Fitting a nanobody to a bacterial UPF0033 domain

A glutamate sits on a helix of this target, a bacterial UPF0033 domain-containing protein, with hydrogen bonds converging on it from the CDR2 loop of a designed nanobody. Nearby, the nanobody's CDR3 lies against a strand bearing phenylalanines. Nothing here is measured in a lab: both the structures and the outcomes are computed.

The target sequence: MTADATVDARGTLCPVPIIWAAEKMRSLQPGEVLEVLATDVAVLEDLPAWCSATGHAFLGFETELPVYRGYARHRP

The starting nanobody: QVQLVESGGGSVQAGGSLRLSCAASGVISGIIVMGWFRQAPGKQREFVAAIGWRSGRTYYADSVKGRFTITRDNAKNTMYLQMDSLKPEDTAVYYCNALRLDPGYRGEEYWGQGTQVTVSS

Numbering runs sequentially along each chain, rather than following an antibody scheme. Every edit is to the binder, and each variant is built from, and compared with, the best design so far.

1. Does changing arginine 54 to tyrosine and leucine 101 to isoleucine gain affinity? No, predicted affinity falls sharply. In CDR2, Arg54 hydrogen-bonds to the target's Glu45 through the backbone, while Leu101 in CDR3 rests against the target's Phe58 and Phe61. The variant cannot be placed reliably on the target. Losing a positive charge near a glutamate could hurt, as could moving the leucine's branch closer to the backbone, but the effects cannot be separated.

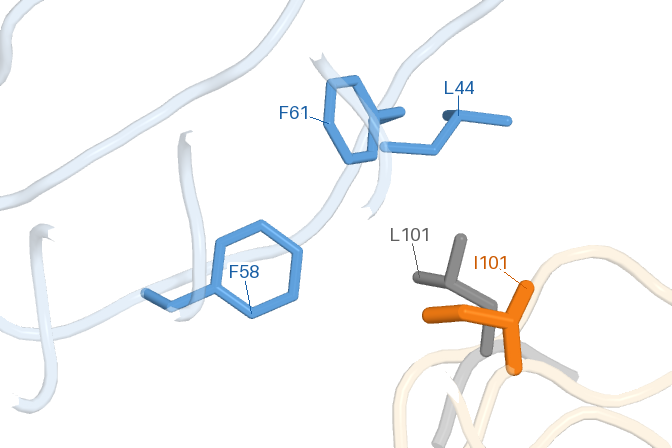
Leucine 101 to isoleucine, overlaid on the earlier pose near target Leu44, Phe58 and Phe61, with the old side chain gray, the new one orange and target residues blue. Only one of the repeated predictions is pictured each time, with dashes for its possible hydrogen bonds; the text follows the consensus of the predictions, so the two can differ.

2. How does changing valine 33 to threonine and glycine 52 to arginine alter recognition? Predicted recognition worsens greatly. Val33 in CDR1 nestles against the target's Glu45, Pro48 and Ala49, and Gly52 in CDR2 just grazes Glu45. No dependable complex emerges for the variant. Threonine brings a hydroxyl to a largely nonpolar contact, and arginine may be too big for the glycine's space. Either could be responsible.

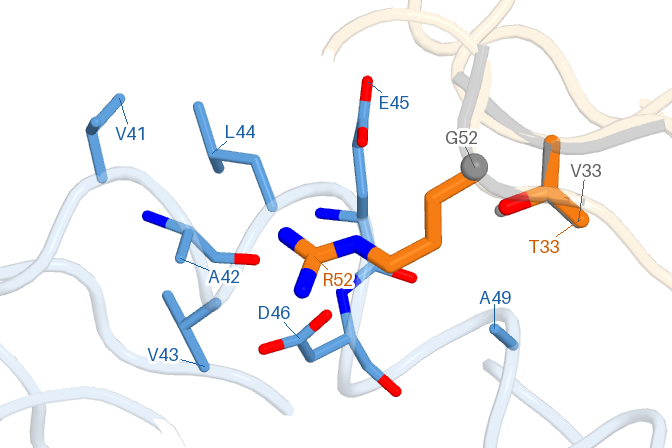
Valine 33 to threonine and glycine 52 to arginine, overlaid on the earlier pose near target Glu45, Asp46 and Ala49.

3. What is leucine 99 to glutamine likely to do to binding? Likely very little. In CDR3, Leu99 leans on the target's Pro48. Glutamine keeps that contact and adds hydrogen bonds to the proline's backbone and to the target's Ser52. These may only repay the cost of pulling a polar group out of water. The leucine stays.

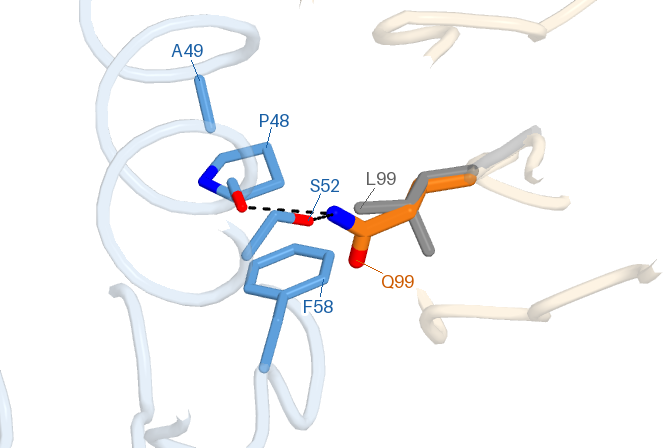
Leucine 99 to glutamine, with target Pro48, Ala49, Ser52 and Phe58.

4. What is the expected outcome of serine 55 to valine together with glycine 104 to aspartate? Probably diminished binding. Ser55 in CDR2 bonds to the target's Glu45 through both backbone and side chain. Valine keeps the backbone bond but replaces the hydroxyl's bond with a simple touch, and the binder's Trp53 loses its backbone bond to Glu45. In CDR3, Asp104 only brushes the target's Phe61, as glycine does. The thinner bonding around Glu45 is a plausible cause, though the aspartate may contribute.

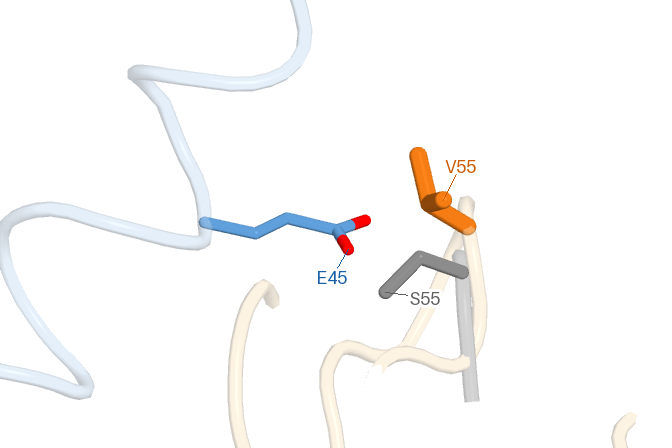
Serine 55 to valine, with target Glu45.

5. Does glycine 52 to leucine make a better binder? No, it is predicted to make a far poorer one. Gly52 makes only glancing contact with the target's Glu45, and with leucine there the binder finds no convincing position. Together with the earlier arginine variant, this suggests that a large side chain crowds the spot where CDR2 approaches the helix, or distorts the loop itself.

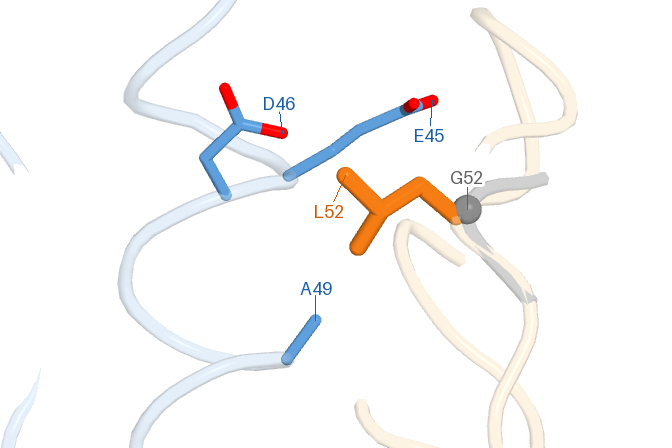
Glycine 52 to leucine, overlaid on the earlier pose near target Glu45, Asp46 and Ala49.

6. True or false: changing isoleucine 32 to lysine leaves binding about the same? False; modelled binding is much weaker. Ile32 in CDR1 sits against the target's Pro48 and Phe58, bridging helix and strand. The lysine variant has no trustworthy docked structure. A charged amine is probably a poor guest between these nonpolar rings, even with Glu45 nearby.

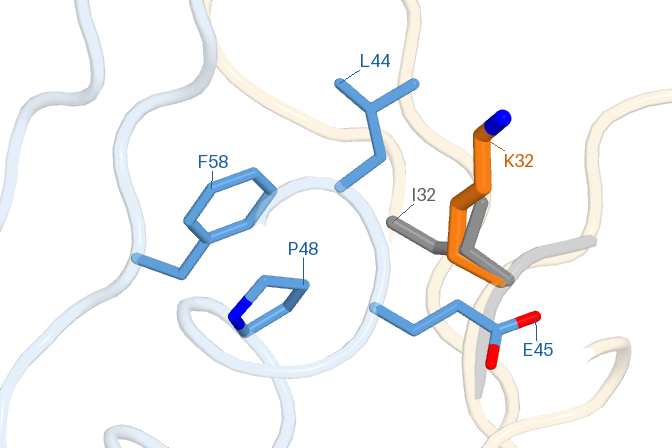
Isoleucine 32 to lysine, overlaid on the earlier pose near target Leu44, Glu45, Pro48 and Phe58.

7. Is glycine 107 to aspartate a gain-of-affinity edit? No, it cuts predicted affinity severely. Gly107 in CDR3 skims the target's strand at Phe58, Leu59 and Gly60. With aspartate, the binder's placement becomes uncertain. A carboxylate pressed against this nonpolar stretch would presumably give up water without finding a partner.

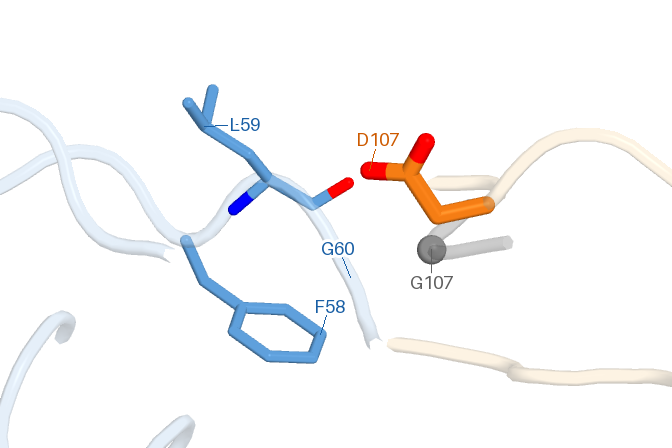
Glycine 107 to aspartate, overlaid on the earlier pose near target Phe58, Leu59 and Gly60.

8. How does changing arginine 54 to tryptophan and leucine 99 to valine affect recognition? It is predicted to worsen considerably. Arg54's backbone bond to the target's Glu45 and Leu99's contact with Pro48 give way to a complex too uncertain to read. Valine may fall short of the proline, or the bulky, uncharged tryptophan may unsettle CDR2. As in the first variant, Arg54 changes alongside another residue, so its own role remains open.

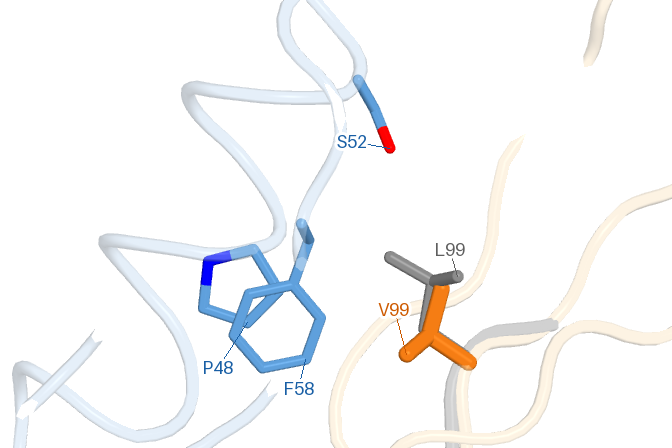
Leucine 99 to valine, overlaid on the earlier pose near target Pro48, Ser52 and Phe58.

9. What is tyrosine 59 to phenylalanine likely to do to binding? Likely enhance it. In CDR2, Tyr59 covers the target's Ala49 and hydrogen-bonds to Asp46. Phenylalanine keeps the ring against Ala49 and gives up the bond. The contacts alone do not explain the gain; perhaps the hydroxyl costs more to strip of water than its bond returns. Phe59 is carried forward in the new best design so far.

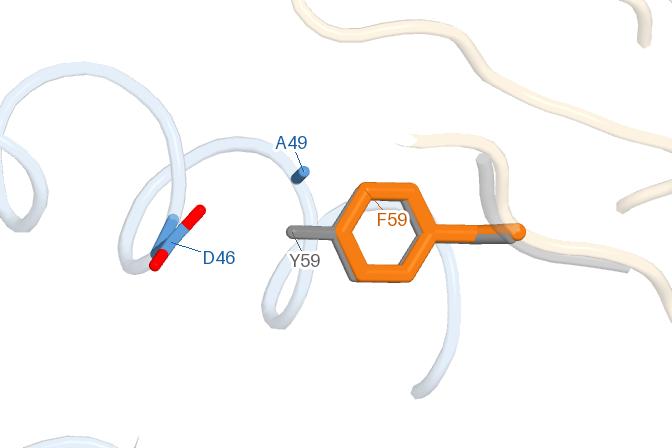
Tyrosine 59 to phenylalanine, with target Asp46 and Ala49.

10. What outcome is expected from leucine 99 to phenylalanine? Probably greatly diminished binding. Leucine fits against the target's Pro48, whereas the phenylalanine variant cannot be docked with any certainty. Since glutamine is tolerated here, size and shape seem to matter more than greasiness, and a rigid ring may simply not fit.

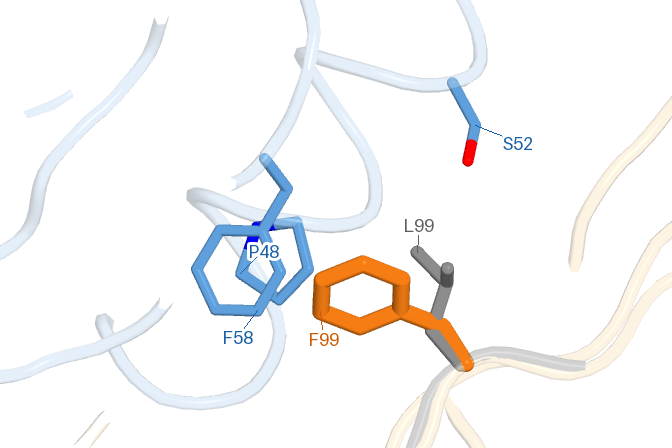
Leucine 99 to phenylalanine, overlaid on the earlier pose near target Pro48, Ser52 and Phe58.

11. Does leucine 101 to methionine give a better binder than the best design so far? No, the prediction is a poorer one. Leucine touches both Phe58 and Phe61 of the target, while methionine reaches only Phe61. Elsewhere, the binder's Val33 loses touch with Glu45 and its Arg57 comes against Asp46. Leucine's forked tip appears to fill the space between the rings better than an unbranched chain.

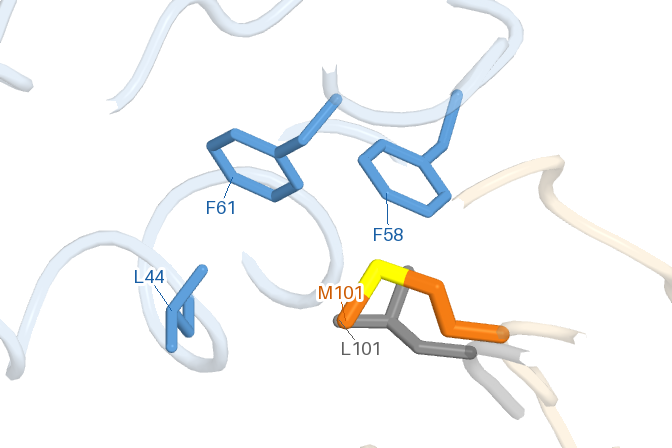
Leucine 101 to methionine, with target Leu44, Phe58 and Phe61.

12. True or false: the leucine 101 to histidine variant and the best design so far bind about equally? False; the variant is predicted to bind far worse. Leucine's seat against the target's Phe58 and Phe61 is replaced by no clear binding arrangement. A flat, polar ring probably suits this oily patch badly. With the methionine result, and less directly the isoleucine one, this points to a preference for leucine's particular shape.

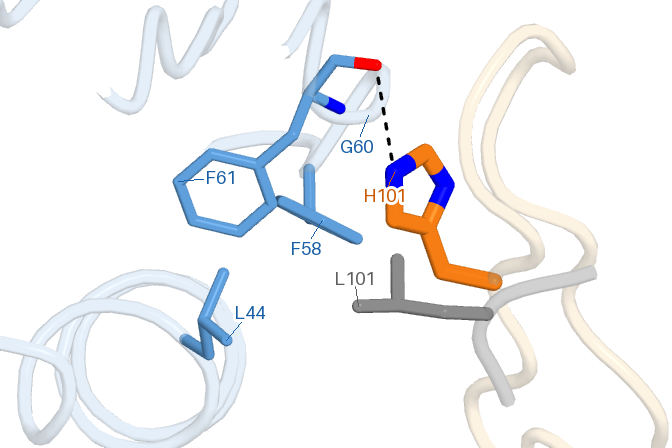
Leucine 101 to histidine, overlaid on the earlier pose near target Leu44, Phe58, Gly60 and Phe61.

13. Is tyrosine 105 to tryptophan a gain-of-affinity edit? Yes, predicted affinity improves. Tyr105 in CDR3 lies against the target's Leu44, Phe61 and Thr63, and pairs backbone to backbone with Phe61. Tryptophan keeps all this and also reaches the target's Tyr68. The binder's Gly107 gains a backbone bond with the target's Leu59, and Ile32 regains contact with Phe58. The broader ring may help, as may the closer pairing of CDR3 with the strand. Trp105 joins Phe59 in the best design so far.

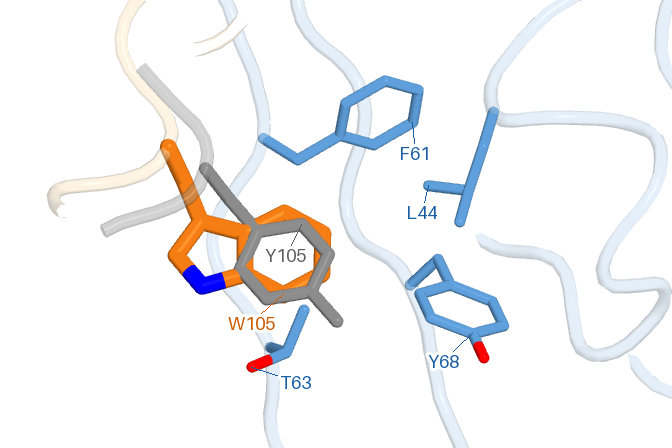
Tyrosine 105 to tryptophan, with target Leu44, Phe61, Thr63 and Tyr68.

14. How does tryptophan 53 to alanine alter recognition of the target? Computed recognition worsens. This CDR2 position hydrogen-bonds to the target's Glu45 through its backbone, and alanine does so too, so the contacts do not account for the loss. The large ring may help hold the loop in shape. Trp53 stays.

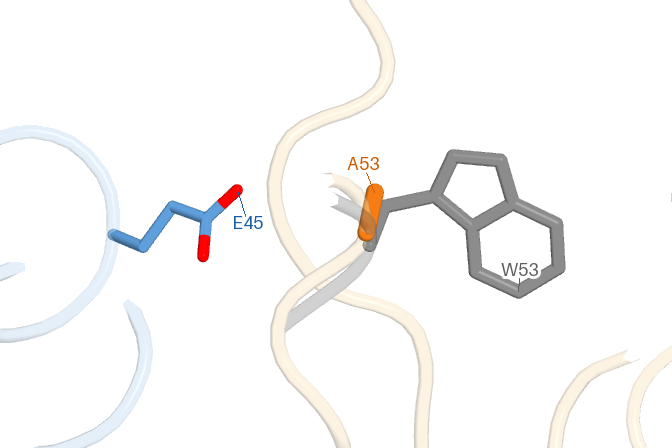
Tryptophan 53 to alanine, with target Glu45.

15. What are tryptophan 105 to glutamine and glycine 107 to alanine likely to do to binding? Likely enhance it. Glutamine gives up tryptophan's contacts with the target's Leu44 and Tyr68, but stays against Phe61, keeps the backbone pairing there, and hydrogen-bonds to both the backbone and side chain of Thr63. Ala107 keeps the backbone bond with the target's Leu59 and adds nonpolar contact with Phe58 and Leu59. A methyl group seems to fit where aspartate does not. Neither edit is tested alone, so the credit goes to the pair, and both are carried forward.

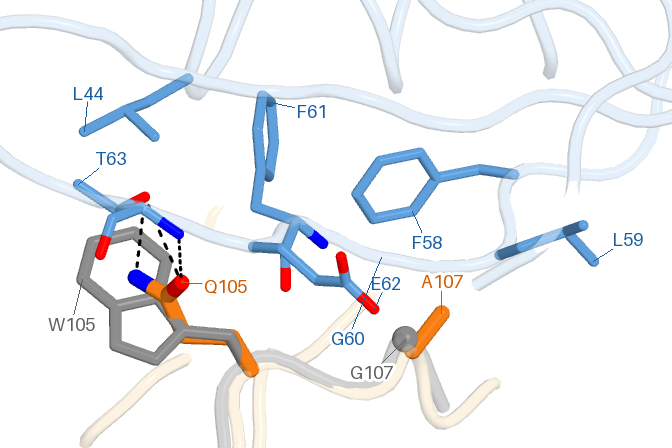
Tryptophan 105 to glutamine and glycine 107 to alanine, with target Phe58, Leu59, Phe61 and Thr63.

16. What is the expected outcome of valine 33 to aspartate with serine 55 to threonine? Probably a steep drop in binding. Val33 rests on the target's Glu45, Pro48 and Ala49, and Ser55 hydrogen-bonds to Glu45; the variant yields no credible complex. Aspartate puts a negative charge beside a glutamate and a nonpolar patch, which looks unfavorable. Threonine keeps a hydroxyl, but its extra methyl could also interfere, so the cause is unresolved.

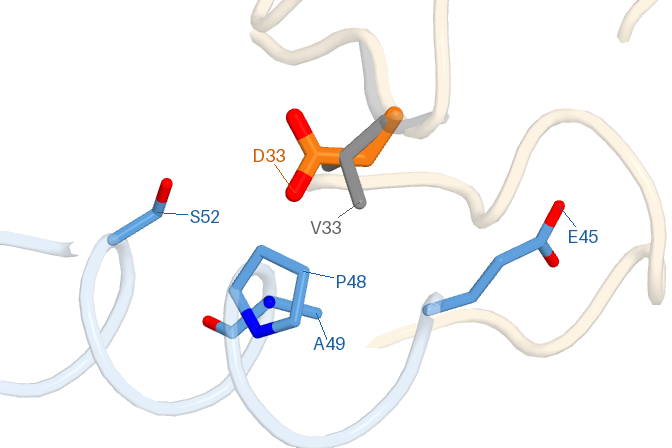
Valine 33 to aspartate, overlaid on the earlier pose near target Glu45, Pro48, Ala49 and Ser52.

The best design overall is variant 15, which differs from the start by tyrosine 59 to phenylalanine, tyrosine 105 to glutamine and glycine 107 to alanine. It is predicted to bind far better than the starting nanobody, and its interface is modelled with confidence.

Its sequence: QVQLVESGGGSVQAGGSLRLSCAASGVISGIIVMGWFRQAPGKQREFVAAIGWRSGRTFYADSVKGRFTITRDNAKNTMYLQMDSLKPEDTAVYYCNALRLDPGQRAEEYWGQGTQVTVSS

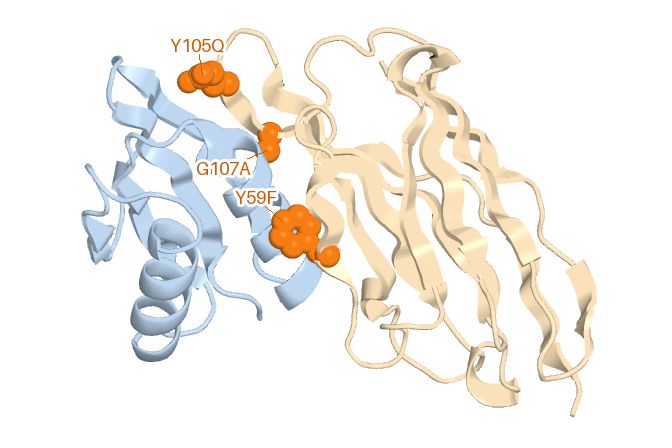
The whole final complex, with the target pale blue, the binder pale orange and the side chains that differ from the start as orange spheres.

So what does this target want? Along its helix, the predictions favor a CDR2 that keeps Gly52, Trp53, Arg54 and Ser55, with backbone bonds and the serine hydroxyl directed at the target's Glu45. The binder's Arg57 forms a salt bridge with Asp46 in the final model. Around the target's Pro48 and Ala49, the favored side chains are nonpolar: Ile32, Val33, Phe59 in preference to tyrosine, and Leu99, where glutamine does about as well. Framework residues Phe37 and Phe47, never edited, cover the helix around the target's Ser52.

Along the strand, the predictions favor Leu101 against the target's Phe58 and Phe61, and a CDR3 backbone paired with the target's Leu59 and Phe61. Tryptophan is preferred to tyrosine at binder position 105, and better still is Gln105, bonding to Thr63, combined with a small, nonpolar Ala107.

They disfavor bulk at binder position 52, an aromatic ring at 99, trimming Trp53, replacing Leu101, and the charges tried against nonpolar surface, lysine at 32 and aspartate at 107. Polar replacements for Val33 and changes to Arg54 or Ser55 also look risky, though these appear only in paired edits.